# Antibody substitutions against MPRIP

The target was human myosin phosphatase Rho-interacting protein (MPRIP).

Target sequence: KPIYGGWLLLAPDGTDFDNPVHRSRKWQRRFFILYEHGLLRYALDEMPTTLPQGTINMNQCTDVVDGEGRTGQKFSLCILTPEKEHFIRAETKEIVSGWLEMLMVYPR

Starting antibody Fv, numbered sequentially along its heavy (H:) and light (L:) chains: VH: EVQLVESGGGLVQPGRSLRLSCAASGFTFSKYAMHWVRQAPGKGLEWVSTISGSGKETYYADSVEGRFTISRDNAKNSLYLQMNSLRAEDTAVYYCAKDYPMEESYFDSWGQGTLVTVSS VL: DIQMTQSPSSLSASVGDRVTITCRASWSISSWLAWYQQKPGKAPKLLIYAASTLQSGVPSRFSGSGSGTDFTLTISSLQPEDVATYYCQQYYYFPLTFGQGTKVEIK

Computed backbone of the complex, before any changes:
Amino acid sequence: KPIYGGWLLLAPDGTDFDNPVHRSRKWQRRFFILYEHGLLRYALDEMPTTLPQGTINMNQCTDVVDGEGRTGQKFSLCILTPEKEHFIRAETKEIVSGWLEMLMVYPR
Amino acid sequence: EVQLVESGGGLVQPGRSLRLSCAASGFTFSKYAMHWVRQAPGKGLEWVSTISGSGKETYYADSVEGRFTISRDNAKNSLYLQMNSLRAEDTAVYYCAKDYPMEESYFDSWGQGTLVTVSS
Amino acid sequence: DIQMTQSPSSLSASVGDRVTITCRASWSISSWLAWYQQKPGKAPKLLIYAASTLQSGVPSRFSGSGSGTDFTLTISSLQPEDVATYYCQQYYYFPLTFGQGTKVEIK
């Protein structure tokens, strides 16, 4: 059922990059697993049995866009859903490009 | 068993340099962020610097930025702190600390510390 | 920078007493707070992370609570081996910051 996975950095929920205090928030290292049915789950380690820290329903995703303008960080993406904006970033262009390719199929 | 052993402390004059080392064992070193935390004699704990498991991200306290450089050699399971332009206020016991689970930045294992004294 | 303020700075209590130490953050840190115990001449030891989760191997008489800005470490029944200085630490923001410490002694 898993179709993609890897380590990414995730901004804490509710981070507003226009707020100077929030810009110093520590990004959280999480292991992401994308499942065939559109669930994107993240957890503290790579074991599928680890209790997830959270999930993103990609079937409700409205857009996946480059994040650098919002976050100030290279290799970052914004995942937009009706409930929340999610911000992730990778260590390299290759890693973020792979994730973008996998996630871009879900918006509309 | 996780072990962290610091070395390289000593007495140095202000303005001089010193390099601290931390030898790590008992865990997969390259998976974990590592930290330096210091404690001036009779005082509390002060975070100094953090380096990610890959070594690609580094962070410094304002009091040391530009003067100290954190680095690691994952092949040798070793963490380093290069301390340049030392000042009297840098006098402290310096601890090497291991992150948990990997980069959350709370410290589940600490070394015994190495004393750095900066004095004329 | 997030200032972490502990209260009290020191305390003295009898064996068996309930001991409470508080830690206040200058800005919300959600629940990303750890507590450490440091005995004289020794390195700190992690007691609690995520405000309330007890580290493996730590006696159950230790507990933590709180979120946002106000946090508490409780020792339900103080033991002689609990003589130490206790520190809180936030890990929600860089720079990482500690409270100034609370020294616990036995009467």

All structures and binding outcomes here were computed rather than measured.

## Trial 1: H:glutamate 103 to tyrosine, H:serine 105 to glutamine

After H:Tyr103 and H:Gln105 were introduced, the antibody was predicted to bind far more loosely, so the starting design remained the reference. H:Glu103 had made a backbone hydrogen bond to target Lys26 and rested against Arg29, while H:Ser105 touched Lys26. The variant had no reliable placement, and the effects of lost charge and added bulk could not be separated.

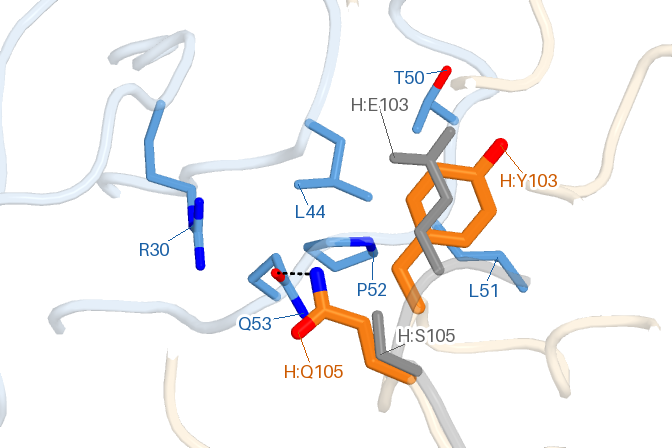
H:Tyr103 and H:Gln105 (orange) with the old side chains overlaid (gray), near target Arg30, Leu44 and Thr50 to Gln53 (blue). These views use one predicted model apiece and draw its polar contacts as dashes; the text goes by what most predictions agree on, which may be fewer bonds.

## Trial 2: H:methionine 102 to tyrosine, L:tryptophan 32 to tyrosine

Adopting H:Tyr102 and L:Tyr32 was expected to tighten the hold on the target, and both entered the reference. H:Tyr102 kept methionine's contact with target Trp7 and also reached Asp45. L:Tyr32 hydrogen-bonded to target Gln28, which tryptophan had only grazed. Together these gains apparently outweighed losing H:Pro101's contact with target Leu44 and L:Tyr92's hydrogen bond to Arg25.

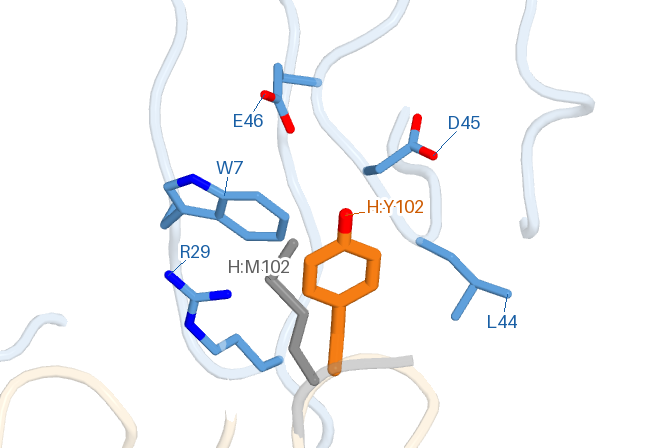
H:methionine 102 to tyrosine, with target Trp7, Arg29, Leu44, Asp45 and Glu46.

## Trial 3: L:phenylalanine 94 to isoleucine

For predicted binding, L:Ile94 was severely detrimental and was discarded. Phenylalanine had lain against target Lys26 and shared a main-chain hydrogen bond with Ser24. Isoleucine gave no dependable complex, perhaps because a branched side chain cannot offer lysine the flat face of a ring.

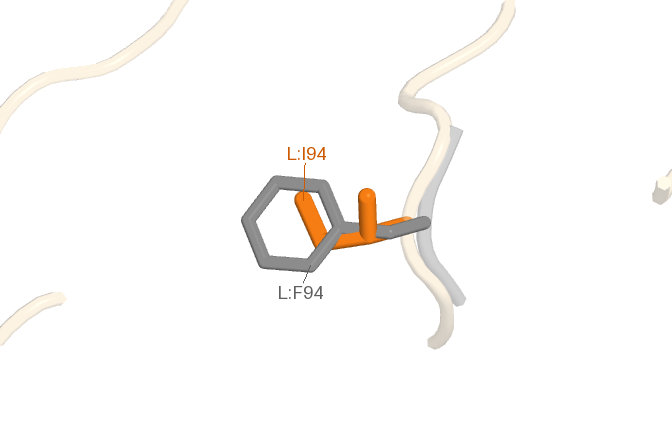
L:phenylalanine 94 to isoleucine, with the two antibodies overlaid.

## Trial 4: H:glutamate 103 to serine, L:tyrosine 91 to glutamate

With H:Ser103 and L:Glu91 in place, modelled binding fell sharply, and the reference stood. H:Glu103 had contacted target Lys26 and Arg29, whereas L:Tyr91 only brushed Lys26. The new arrangement was uncertain, and either substitution could have been responsible.

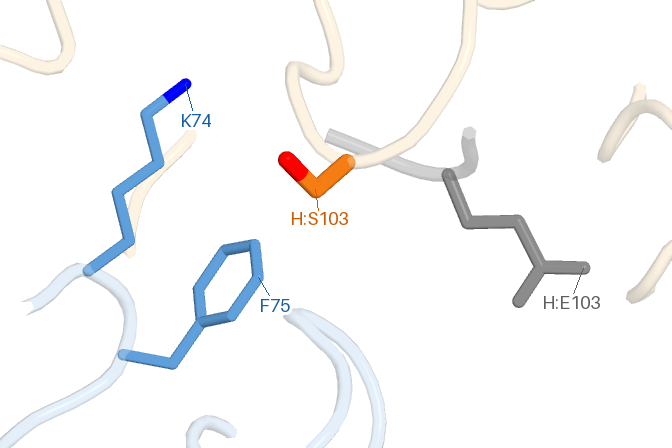
H:glutamate 103 to serine, overlaid near target Lys74 and Phe75.

## Trial 5: H:glutamate 103 to leucine

H:Leu103 alone made a much worse predicted binder and was rejected. No trustworthy contacts replaced those with target Lys26 and Arg29. Leucine is close to glutamate in size but uncharged, suggesting that this basic patch favored an acid.

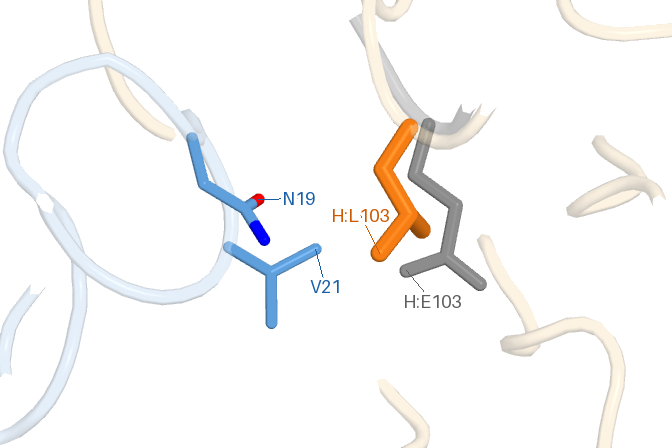
H:glutamate 103 to leucine, overlaid near target Asn19 and Val21.

## Trial 6: H:glutamate 103 to aspartate, L:tryptophan 27 to tyrosine

The pair H:Asp103 and L:Tyr27 outperformed the reference in computed binding and was carried forward. Aspartate retained the negative charge, the backbone hydrogen bond to target Lys26 and the contact with Arg29. Tyrosine covered target Val21 as tryptophan had. These unchanged contacts did not explain the gain.

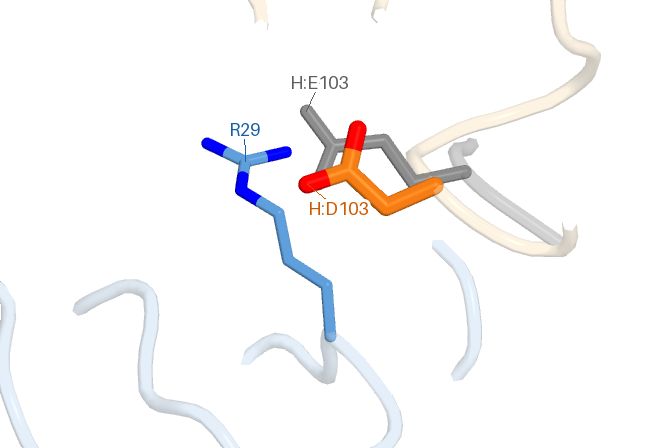
H:glutamate 103 to aspartate, beside target Arg29.

## Trial 7: H:glutamate 57 to tryptophan, H:serine 105 to glutamine

After the change to H:Trp57 and H:Gln105, predicted binding was far looser, and neither was kept. H:Glu57 had formed a salt bridge with target Arg89, which tryptophan cannot reproduce. Glutamine may also have crowded target Lys26, but without a credible model the cause stayed unresolved.

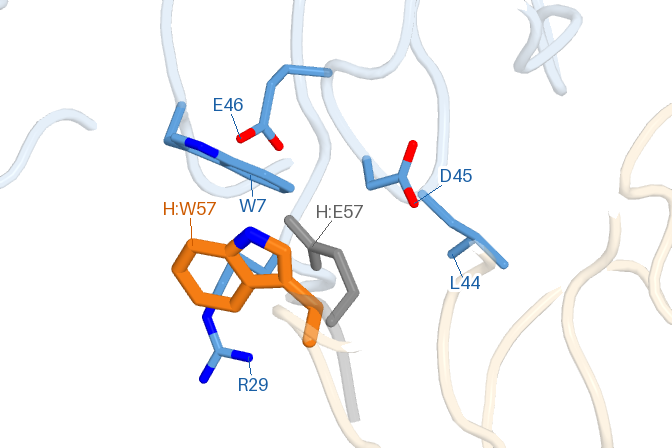
H:glutamate 57 to tryptophan, overlaid near target Trp7, Arg29 and Leu44 to Glu46.

## Trial 8: H:serine 105 to threonine, L:tyrosine 92 to aspartate

An antibody adopting H:Thr105 and L:Asp92 was expected to hold the target about equally tightly, leaving the reference unchanged. Threonine, like serine, touched target Lys26. L:Asp92 lost tyrosine's contact with target Pro12 but formed a salt bridge with Arg25 and kept the main-chain bond to Lys26.

Elsewhere, H:Lys31, H:Lys56 and H:Pro101 gained contacts with target Glu46, Glu91 and Leu44 respectively, while L:Tyr93 lost its hydrogen bond to Arg25. Gains and losses seemed to cancel.

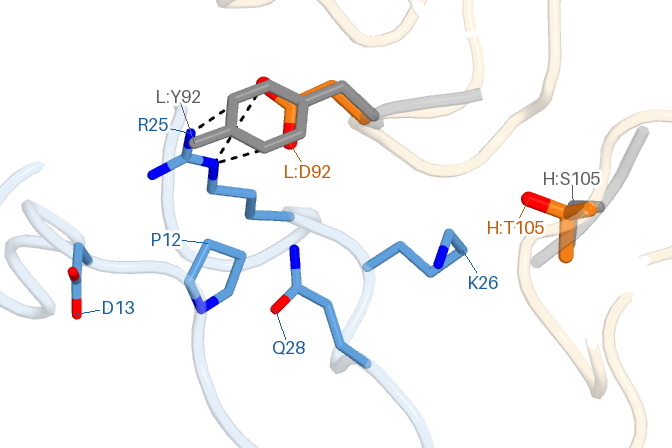
L:tyrosine 92 to aspartate and H:serine 105 to threonine, with target Pro12, Arg25 and Lys26.

## Trial 9: H:proline 101 to serine, L:tyrosine 27 to tryptophan

For modelled binding, H:Ser101 with L:Trp27 was highly detrimental, and both were dropped. Proline had lacked a consistent target contact and tyrosine had covered target Val21; the variant could not be placed reliably. Because earlier references had accommodated L:Trp27, the likelier cause was losing proline, whose rigidity may have shaped its loop.

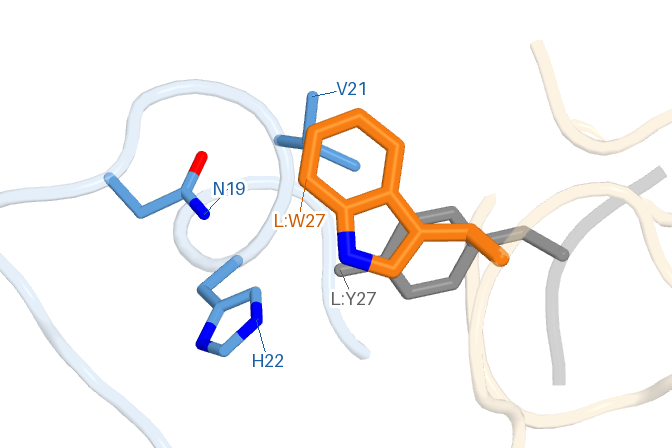
L:tyrosine 27 to tryptophan, with target Asn19, Val21 and His22.

## Trial 10: H:serine 54 to arginine, H:serine 105 to tryptophan

With H:Arg54 and H:Trp105 in place, predicted binding fell steeply, so the reference was retained. H:Ser54 had hydrogen-bonded to target Glu91, and H:Ser105 had sat against Lys26. Either larger side chain might have obstructed the interface, though the resulting structure was too uncertain to tell.

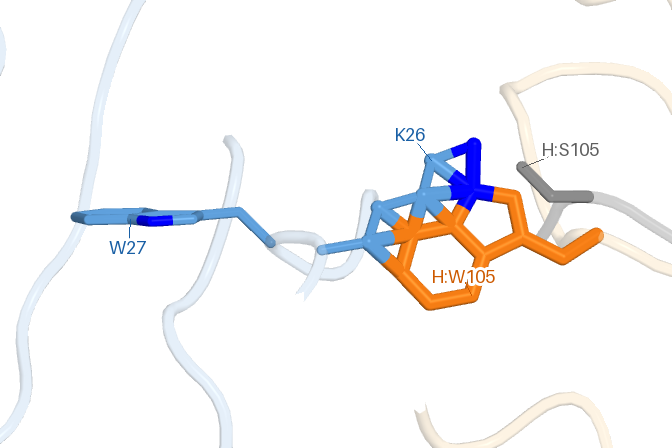
H:serine 105 to tryptophan, with target Lys26 and Trp27.

## Trial 11: L:phenylalanine 94 to serine

L:Ser94 gave a far worse predicted binder and was set aside. No convincing interface replaced phenylalanine's contacts with target Ser24 and Lys26. Serine and isoleucine both retain the backbone atoms needed to bond with Ser24, so their shared outcome pointed to the aromatic ring.

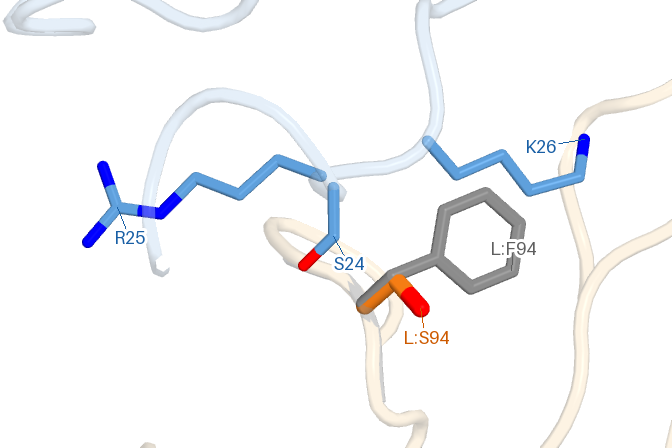
L:phenylalanine 94 to serine, overlaid near target Ser24, Arg25 and Lys26.

## Trial 12: H:lysine 31 to serine, H:serine 105 to glycine

The variant carrying H:Ser31 and H:Gly105 outperformed the reference in predicted binding and replaced it. H:Lys31 had no stable partner in the reference, and serine only grazed target Arg29. Glycine reduced contact with target Lys26, which now formed a salt bridge with H:Asp103, while H:Pro101 regained target Leu44. Removing a side chain may have let the loop settle around Lys26, although neither substitution was tested alone.

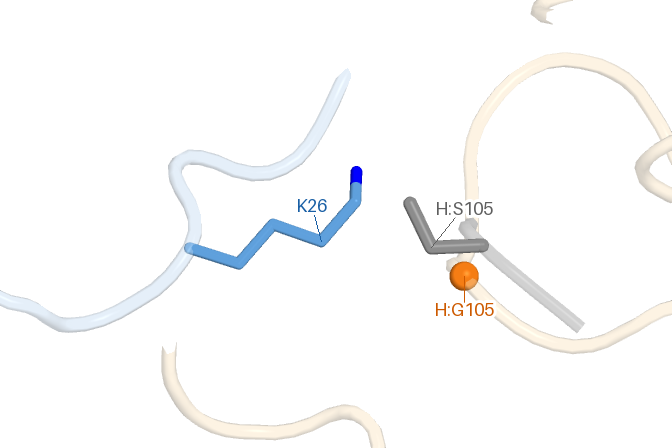
H:serine 105 to glycine, beside target Lys26.

## Trial 13: H:tyrosine 102 to phenylalanine, L:tyrosine 93 to glutamine

After H:Phe102 and L:Gln93 were introduced, computed binding was far looser, and neither was retained. H:Tyr102 had met target Trp7 and Asp45, while L:Tyr93 had spanned Val21, Ser24 and Arg25, hydrogen-bonding to the last. No reliable complex emerged. Losing the ring of L:Tyr93 plausibly cost more than losing the hydroxyl of H:Tyr102.

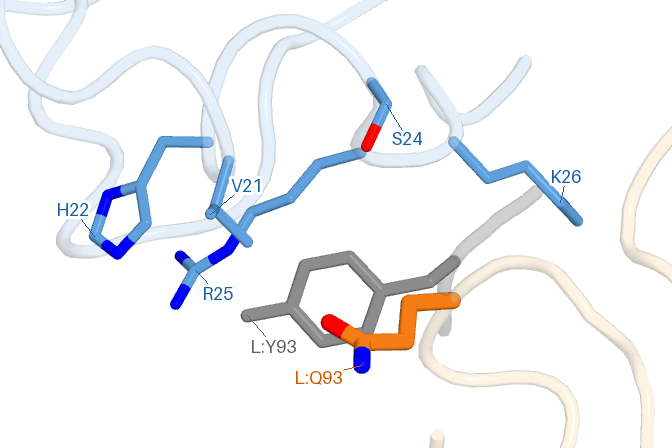
L:tyrosine 93 to glutamine, with target Val21, Ser24 and Arg25.

## Trial 14: H:tyrosine 102 to isoleucine, L:tyrosine 92 to glutamine

Adopting H:Ile102 and L:Gln92 was expected to weaken the hold slightly, so the reference stayed. Isoleucine only skimmed target Trp7 and lost Asp45. Glutamine kept the main-chain bond to target Lys26 but gave up Pro12 and Arg25. Elsewhere, H:Lys56 reached target Thr92, and H:Glu57 approached the like-charged target Glu91. The surviving backbone bond may have limited the loss.

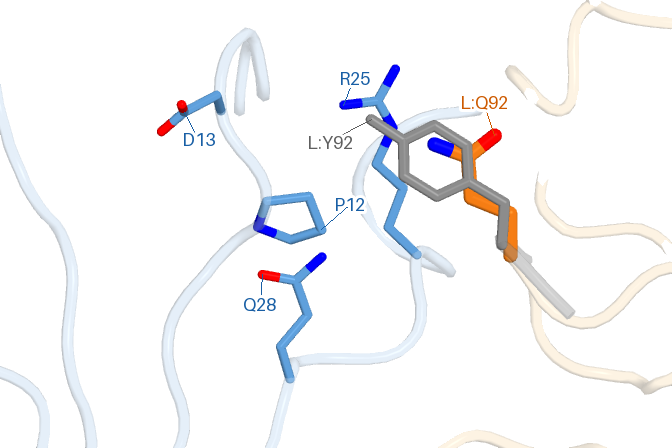
L:tyrosine 92 to glutamine, with target Pro12, Asp13, Arg25 and Gln28.

## The substitutions carried forward

The best design came from trial 12 and was predicted to bind far better than the start. It carried H:Ser31, H:Tyr102, H:Asp103, H:Gly105, L:Tyr27 and L:Tyr32.

Final sequence: VH: EVQLVESGGGLVQPGRSLRLSCAASGFTFSSYAMHWVRQAPGKGLEWVSTISGSGKETYYADSVEGRFTISRDNAKNSLYLQMNSLRAEDTAVYYCAKDYPYDEGYFDSWGQGTLVTVSS VL: DIQMTQSPSSLSASVGDRVTITCRASYSISSYLAWYQQKPGKAPKLLIYAASTLQSGVPSRFSGSGSGTDFTLTISSLQPEDVATYYCQQYYYFPLTFGQGTKVEIK

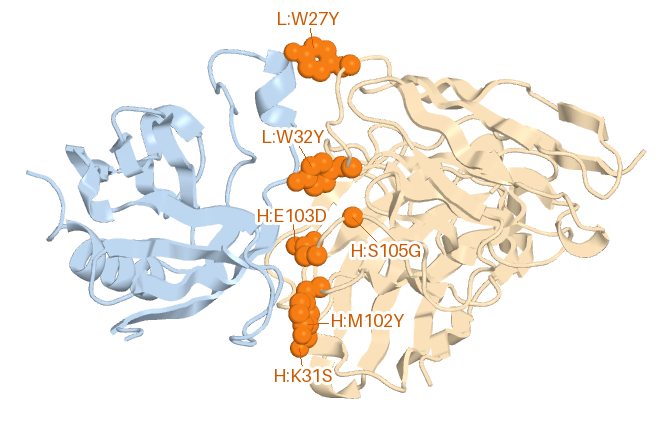
The final complex, with the target pale blue, the antibody pale orange and substituted side chains as orange spheres.

The predictions favored aromatic light-chain residues along target Val21 to Lys26, most clearly L:Phe94 and probably L:Tyr93. L:Tyr92 was more tolerant, with both replacements keeping its backbone bond. L:Tyr27 and L:Tyr32 added hydrogen bonds to target Asn19 and Gln28.

On the heavy chain, the favored design set acids against target bases: H:Asp103 with Lys26, H:Glu57 with Arg89, and the unvaried H:Glu104 with Arg30. H:Tyr102 covered target Trp7, H:Pro101 met Leu44, and H:Ser54 bonded to Glu91.

The predictions argued most directly against removing the acid at H:103 or the ring at L:94. Paired substitutions also suggested preserving H:Pro101 and keeping H:105 small, avoiding glutamine or tryptophan beside target Lys26.